Interviewer: The target is a DUF3140 domain-containing protein from Actinomycetes, possibly just one domain of it.

Target sequence: MAESHVSDELWEEFHAVVNMTSRELADWMVVEASDGGTAVAPDSPELEVGEQVVQILGKRRTDLTPDDIDTMRHVVEQVRTVRGDEPEPEAYDDDVRRMLMSFGHDPLKPAEA

Starting minibinder: QKRRELRRKFRRSYAAYYKQYGKKLSFKEQKLFFKIFLEYFEEGKLEEIMDEKVQKEIYEIVKQ

How does the binder sit?

Designer: Its first helix runs along target Thr81, Val82, Val96, Met99 and Phe103, while its second lies against target Thr71, His74 and Gln78. All structures and outcomes here are model predictions, so experiments might show something different.

Interviewer: Take binder phenylalanine 10 to glycine, tyrosine 14 to phenylalanine and lysine 19 to leucine, all in the first helix. The originals respectively pack on target Thr81, hydrogen-bond to Gln78 and pair with Asp95. How would binding shift?

Designer: It would likely weaken greatly, and no reliable pose emerges. Glycine may both remove packing and destabilize the helix, though the substitutions aren't separable. The start remains our reference, the design to beat.

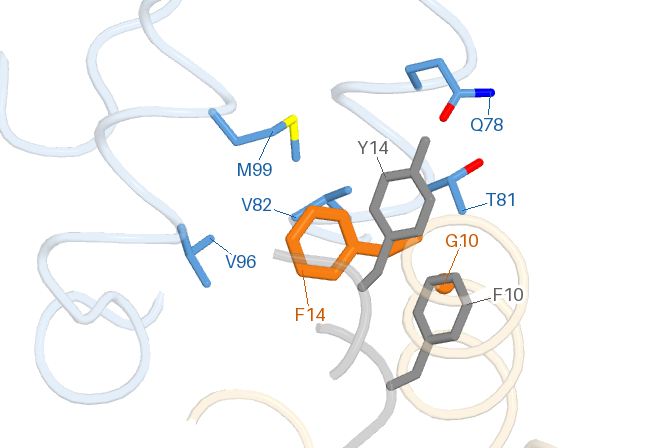
Tyrosine 14 to phenylalanine and phenylalanine 10 to glycine near target Gln78 and Thr81, with old side chains gray, new ones orange and target residues blue. Dashes in these pictures mark polar contacts in a single prediction; the text goes by what most predictions agree on, which may be fewer bonds.

Interviewer: Would I regret ordering arginine 11 to glycine, leucine 25 to asparagine, serine 26 to alanine and lysine 31 to glutamate? Binder Arg11 hydrogen-bonds to the backbone of target Val82 and Arg83; the others graze Val40 and touch Glu46 and His74, respectively.

Designer: Probably; predicted binding gets much worse, with no dependable placement. Glycine could loosen the helix, and glutamate faces an acidic neighborhood.

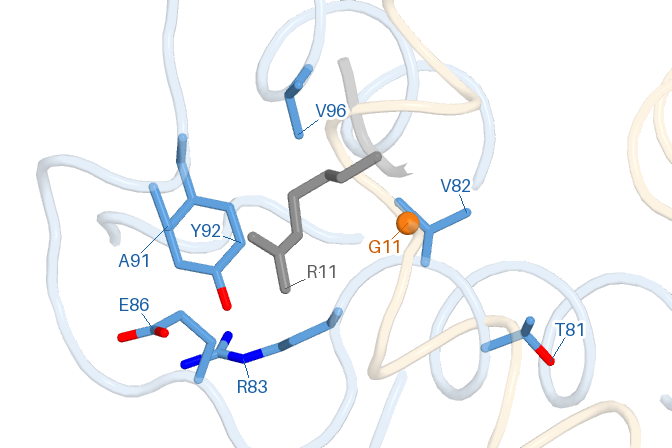
Arginine 11 to glycine, overlaid on the earlier pose, near target Val82 and Arg83.

Interviewer: Would arginine 11 to alanine, arginine 12 to lysine and phenylalanine 27 to leucine hurt the grip? Binder Arg12 brushes target Asp93, and Phe27, in the second helix, rests on target Val49, Thr71 and His74.

Designer: No, they're predicted to improve it, and all three enter the reference. Binder Ala11 only grazes the target, Lys12 packs on target Asp93, and Leu27 meets target Asp70, Thr71 and His74. Smaller side chains may let the helices settle, with binder Gln30 now hydrogen-bonding to target His74.

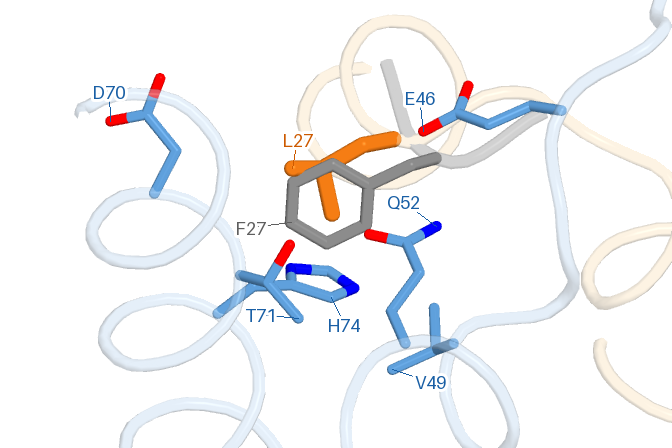
Phenylalanine 27 to leucine near target Val49, Asp70, Thr71 and His74.

Interviewer: Say what arginine 8 to tryptophan, alanine 15 to serine, lysine 19 to aspartate and phenylalanine 34 to serine do. Binder Arg8 and Lys19 pair with target Glu86 and Asp95; binder Ala15 touches target Val96 and Met99, and Phe34 covers target Gln78 and Thr81.

Designer: They loosen the modelled interaction. Both salt bridges vanish and binder Ser34 scarcely reaches the target, so lost charge pairing and packing probably contribute.

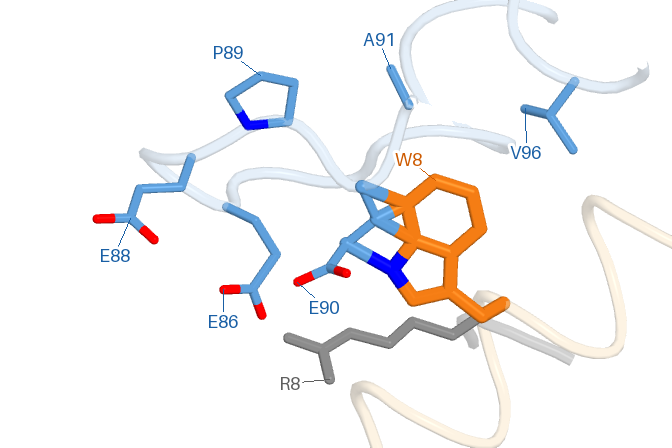
Arginine 8 to tryptophan near target Glu86 and Ala91.

Interviewer: Is binding preserved with arginine 7 to lysine, phenylalanine 10 to aspartate and lysine 63 to glutamate? Binder Arg7 pairs with target Asp85, Phe10 sits on target Thr81, and Lys63 has no lasting contact.

Designer: No, predicted binding falls sharply, without a credible pose. Replacing a packing ring with a negative charge is my main suspect.

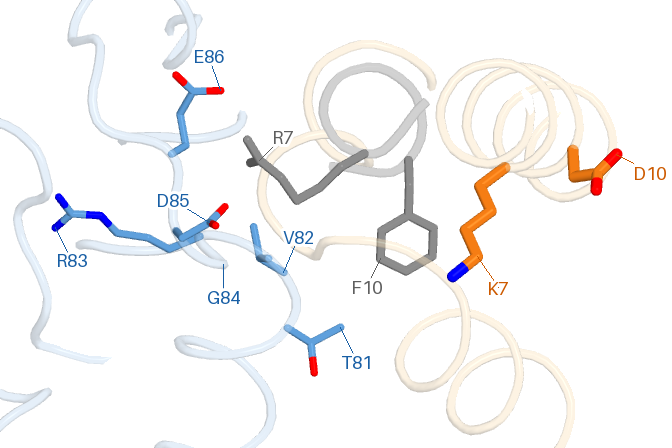
Arginine 7 to lysine and phenylalanine 10 to aspartate, overlaid on the earlier pose, near target Thr81 and Asp85.

Interviewer: How would binding shift with lysine 2 to glutamine, lysine 12 to arginine, tyrosine 18 to tryptophan and phenylalanine 34 to tyrosine? Binder Lys2 is free, Lys12 touches target Asp93, Tyr18 lies on target Met99 and Phe103, and Phe34 covers target Gln78.

Designer: It would likely weaken a lot, leaving the pose uncertain. The added hydroxyl at 34 might fit poorly, but nothing isolates it.

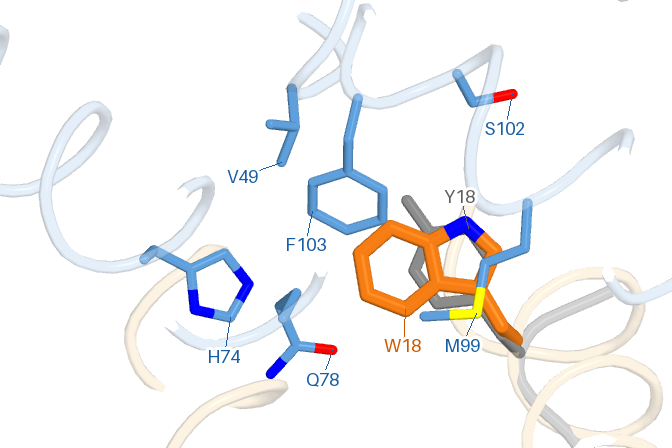
Tyrosine 18 to tryptophan, overlaid on the earlier pose, near target Met99 and Phe103.

Interviewer: Would I regret alanine 11 to leucine, alanine 15 to histidine, glutamine 30 to tyrosine and lysine 31 to tyrosine? The alanines face target Val96, and the other two contact target His74.

Designer: Probably; computed binding is far worse, with no convincing pose. Enlarging four interface residues together may crowd both helices.

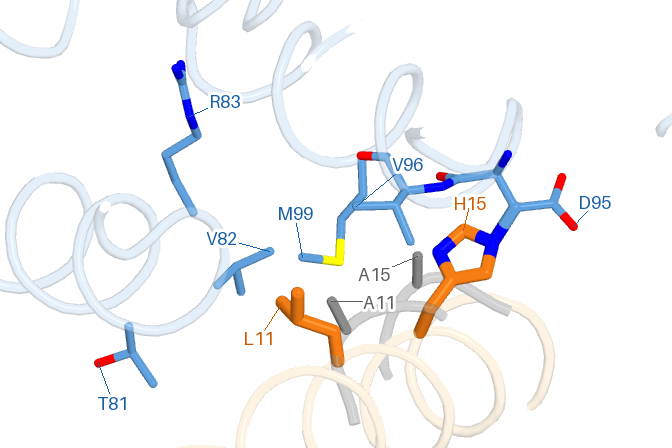
Alanine 15 to histidine and alanine 11 to leucine near target Val82, Val96 and Met99.

Interviewer: Would glutamine 1 to serine, alanine 16 to lysine, tyrosine 18 to tryptophan and lysine 31 to arginine hurt the grip? Binder Gln1 is free, Ala16 skims target Asp95, Tyr18 covers target Met99 and Phe103, and Lys31 touches target His74.

Designer: No, it's expected to improve, and all four join the reference. Binder Trp18 adds target Ser102 to its packing, and binder Arg31 forms a salt bridge with target Glu77; either could help. Tryptophan's earlier poor showing thus probably reflects its companions.

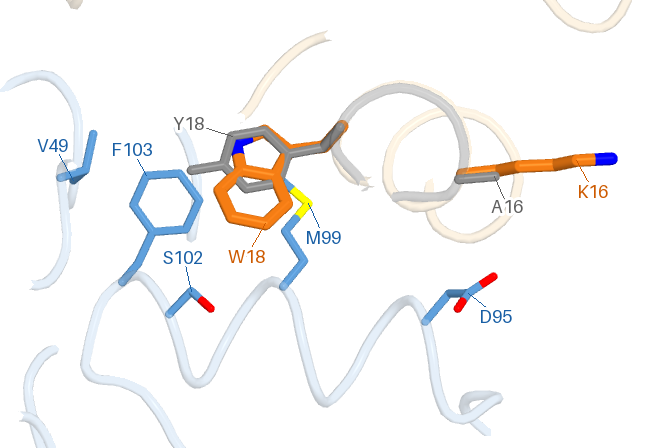
Tyrosine 18 to tryptophan and alanine 16 to lysine near target Asp95, Met99, Ser102 and Phe103.

Interviewer: Say what lysine 9 to isoleucine, leucine 32 to lysine and glutamate 43 to asparagine do. None of the originals steadily touches the target.

Designer: Nothing notable; the predicted interaction holds. The replacements also stay clear of the target, which likely explains it. The reference stands.

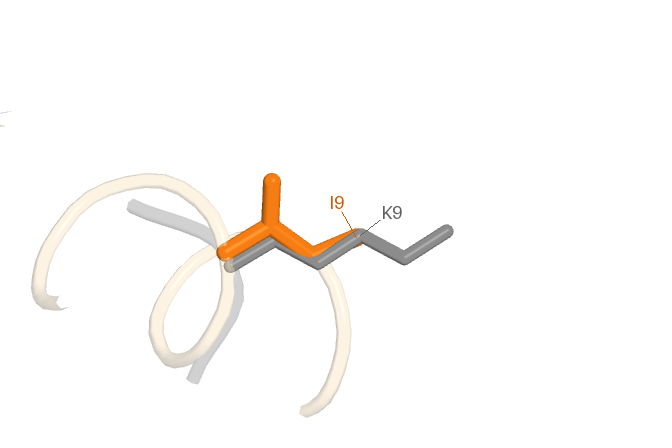
Lysine 9 to isoleucine, with no target residue close enough to draw.

Interviewer: Is binding preserved with phenylalanine 10 to tyrosine, alanine 11 to asparagine and alanine 15 to serine? The ring rests on target Thr81, and both alanines touch target Val96.

Designer: No, it's greatly reduced in the prediction. Binder Tyr10 and Ser15 keep their predecessors' contacts, and Asn11 hydrogen-bonds to the backbone of target Val82. Contacts alone don't explain the drop; burying several polar groups may be costly.

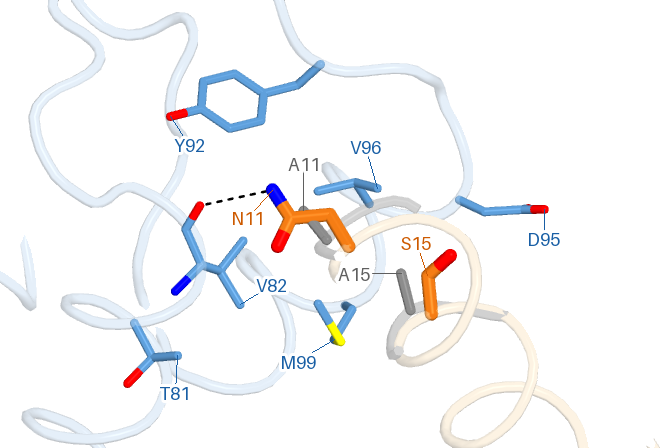
Alanine 15 to serine and alanine 11 to asparagine near target Val82, Val96 and Met99.

Interviewer: How would binding shift with arginine 7 to glutamate, tyrosine 14 to arginine, lysine 19 to glutamate and arginine 31 to tyrosine? Binder Tyr14 packs on target Val82 and Met99; the others pair with target Asp85, Asp95 and Glu77.

Designer: It would likely weaken severely, with no trustworthy pose. Two glutamates would presumably face target acids, and arginine would bring charge to a greasy patch.

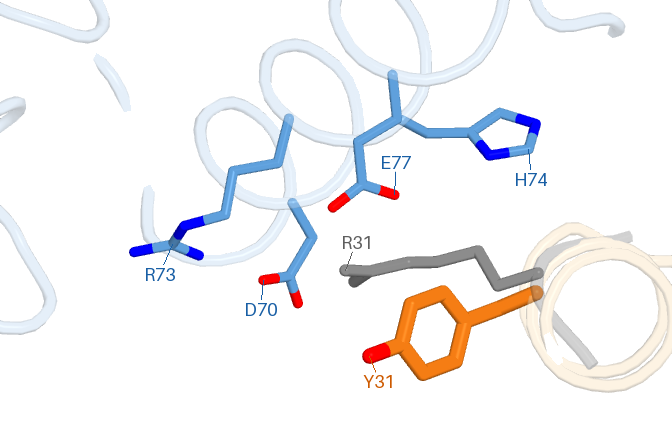
Arginine 31 to tyrosine, overlaid on the earlier pose, near target His74 and Glu77.

Interviewer: Would I regret lysine 12 to tyrosine, alanine 15 to lysine and leucine 27 to methionine? The originals touch target Asp93, Val96 and Thr71, respectively.

Designer: Probably; predicted binding is much poorer and the placement unresolved. Lysine may be too long and charged for the alanine's snug spot.

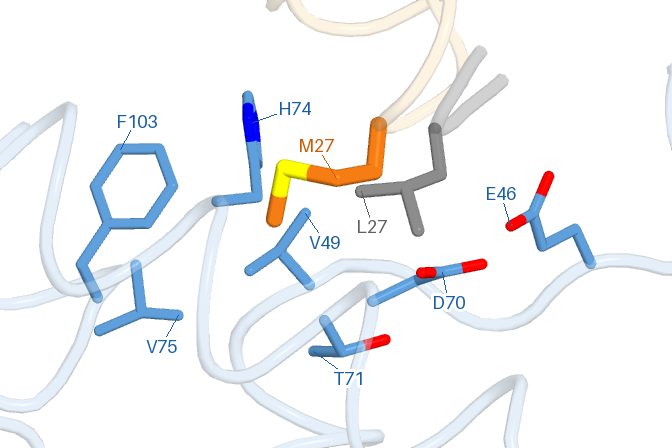
Leucine 27 to methionine, overlaid on the earlier pose, near target Asp70, Thr71 and His74.

Interviewer: Would phenylalanine 10 to serine, alanine 11 to methionine and tryptophan 18 to alanine hurt the grip? The originals pack on target Thr81, Val96 and the Met99 patch, respectively.

Designer: Yes, they'd weaken modelled binding greatly. The pose moves, binder Ser10 and Ala18 lose contact, and Met11 meets target Val82. Removing two aromatic anchors is the likely cost.

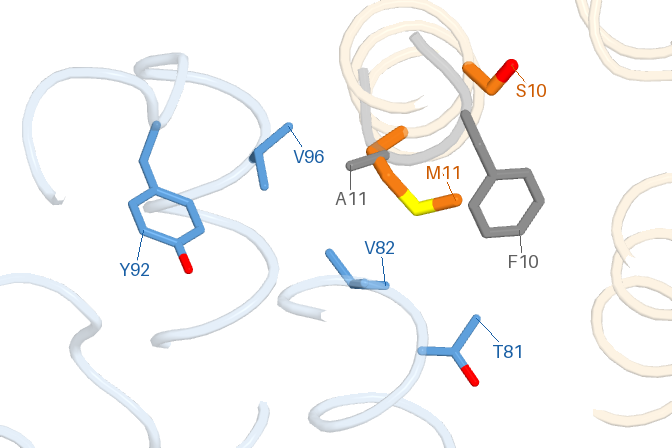
Alanine 11 to methionine and phenylalanine 10 to serine near target Thr81, Val82 and Val96.

Interviewer: Say what arginine 8 to leucine, alanine 15 to valine and leucine 38 to alanine do. Binder Arg8 pairs with target Glu86 and Glu88, Ala15 sits against target Val96, and Leu38 brushes target Thr81.

Designer: They loosen the predicted interaction considerably. Binder Leu8 trades salt bridges for packing on target Ala91 and Tyr92, and binder Ala38 loses touch. Binder Val15 keeps the same neighbors, but its branching may strain the helix.

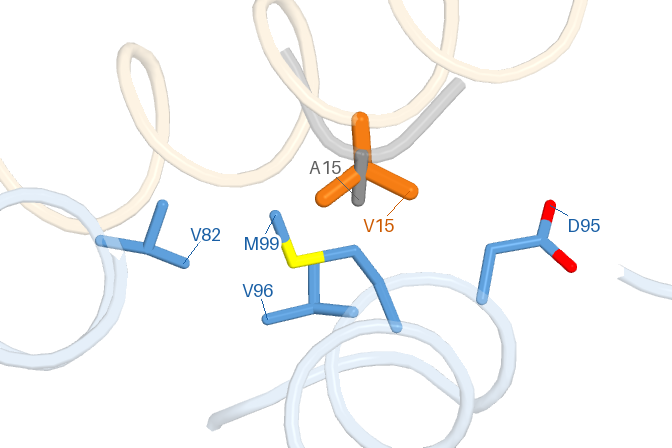
Alanine 15 to valine near target Asp95, Val96 and Met99.

Interviewer: Is binding preserved with serine 26 to glutamate, arginine 31 to threonine and phenylalanine 34 to leucine? Binder Ser26, in a loop, grazes target Glu46, Arg31 pairs with target Glu77, and Phe34 covers target Gln78 and Thr81.

Designer: Yes, essentially, in the prediction, so the reference stays. Binder Thr31 hydrogen-bonds to target His74, and binder Leu34 retains most of the packing, suggesting the salt bridge and ring are replaceable.

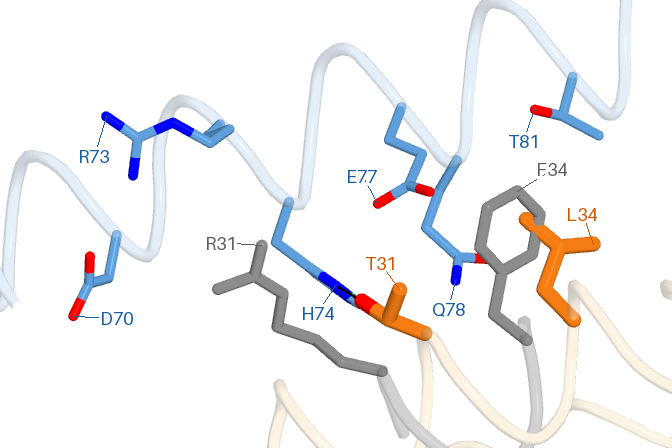
Phenylalanine 34 to leucine and arginine 31 to threonine near target His74, Glu77, Gln78 and Thr81.

Interviewer: How would binding shift with arginine 7 to lysine, alanine 11 to arginine and serine 26 to threonine? The originals contact target Asp85, Val96 and, faintly, Glu46.

Designer: It would probably not shift, and the reference is unchanged. Binder Lys7 loses contact, while Arg11 regains its hydrogen bond to the backbone of target Val82, perhaps compensating. So position 11 needn't be small.

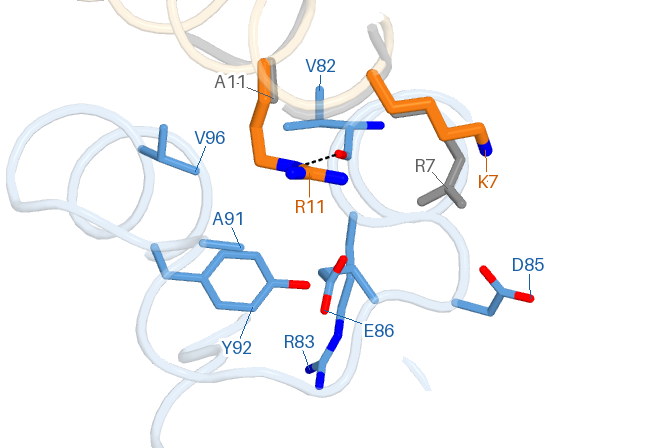
Alanine 11 to arginine and arginine 7 to lysine near target Val82, Asp85 and Val96.

Interviewer: Would I regret tyrosine 14 to isoleucine, glutamine 20 to leucine and aspartate 51 to asparagine? Binder Tyr14 hydrogen-bonds to target Gln78 and packs on Val82 and Met99; the others lack steady contacts.

Designer: No, predicted binding improves greatly, and all three are kept. The pose shifts: binder Ile14 stays on target Val82 and Met99, while binder Leu20 packs on target Ala39 and hydrogen-bonds through its backbone to target Thr38 and Ala39. Binder Asn51 remains free. The smaller residue at 14 may permit this new seating, though credit can't be divided.

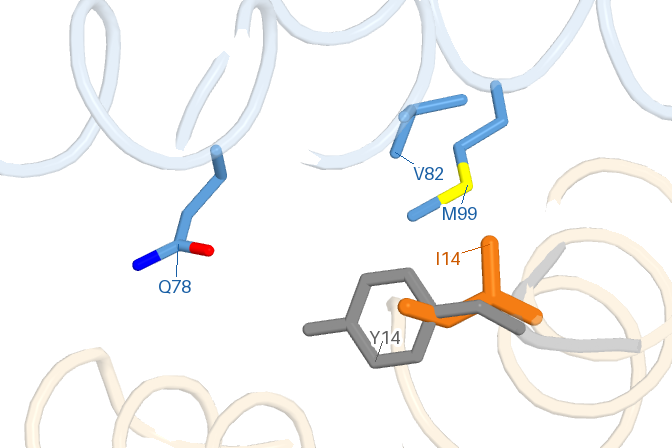
Tyrosine 14 to isoleucine near target Gln78, Val82 and Met99.

Interviewer: Which design comes out best overall?

Designer: That last one, predicted to bind far better than the start, with a confidently modelled interface.

Final sequence: SKRRELRRKFAKSIAKYWKLYGKKLSLKEQRLFFKIFLEYFEEGKLEEIMNEKVQKEIYEIVKQ

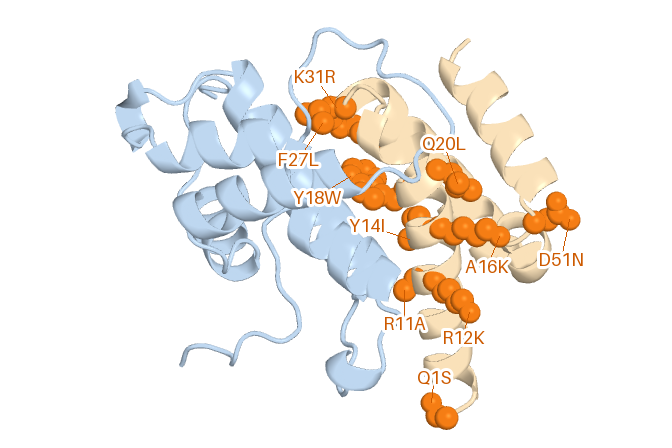
The final complex, with the target pale blue, the binder pale orange and side chains differing from the start as orange spheres.

Interviewer: What does this target want from a binder?

Designer: The predictions favor a hydrophobic first-helix face: phenylalanine at 10 on target Thr81, isoleucine at 14 and alanine at 15 against target Met99, and tryptophan at 18 over target Phe103. Position 11 accepts alanine or arginine. They also favor leucine at 20 beside target Ala39, leucine at 27 by target Thr71, and phenylalanine or leucine at 34 on target Gln78. Positive residues at 8 and 19 suit target Glu86, Glu88 and Asp95.

They disfavor glycine in the first helix, acids facing target acids, and stripping away the large hydrophobic side chains. Every design changing Phe10 or Ala15 on the binder fares worse, though always alongside other substitutions, so those are positions to treat cautiously.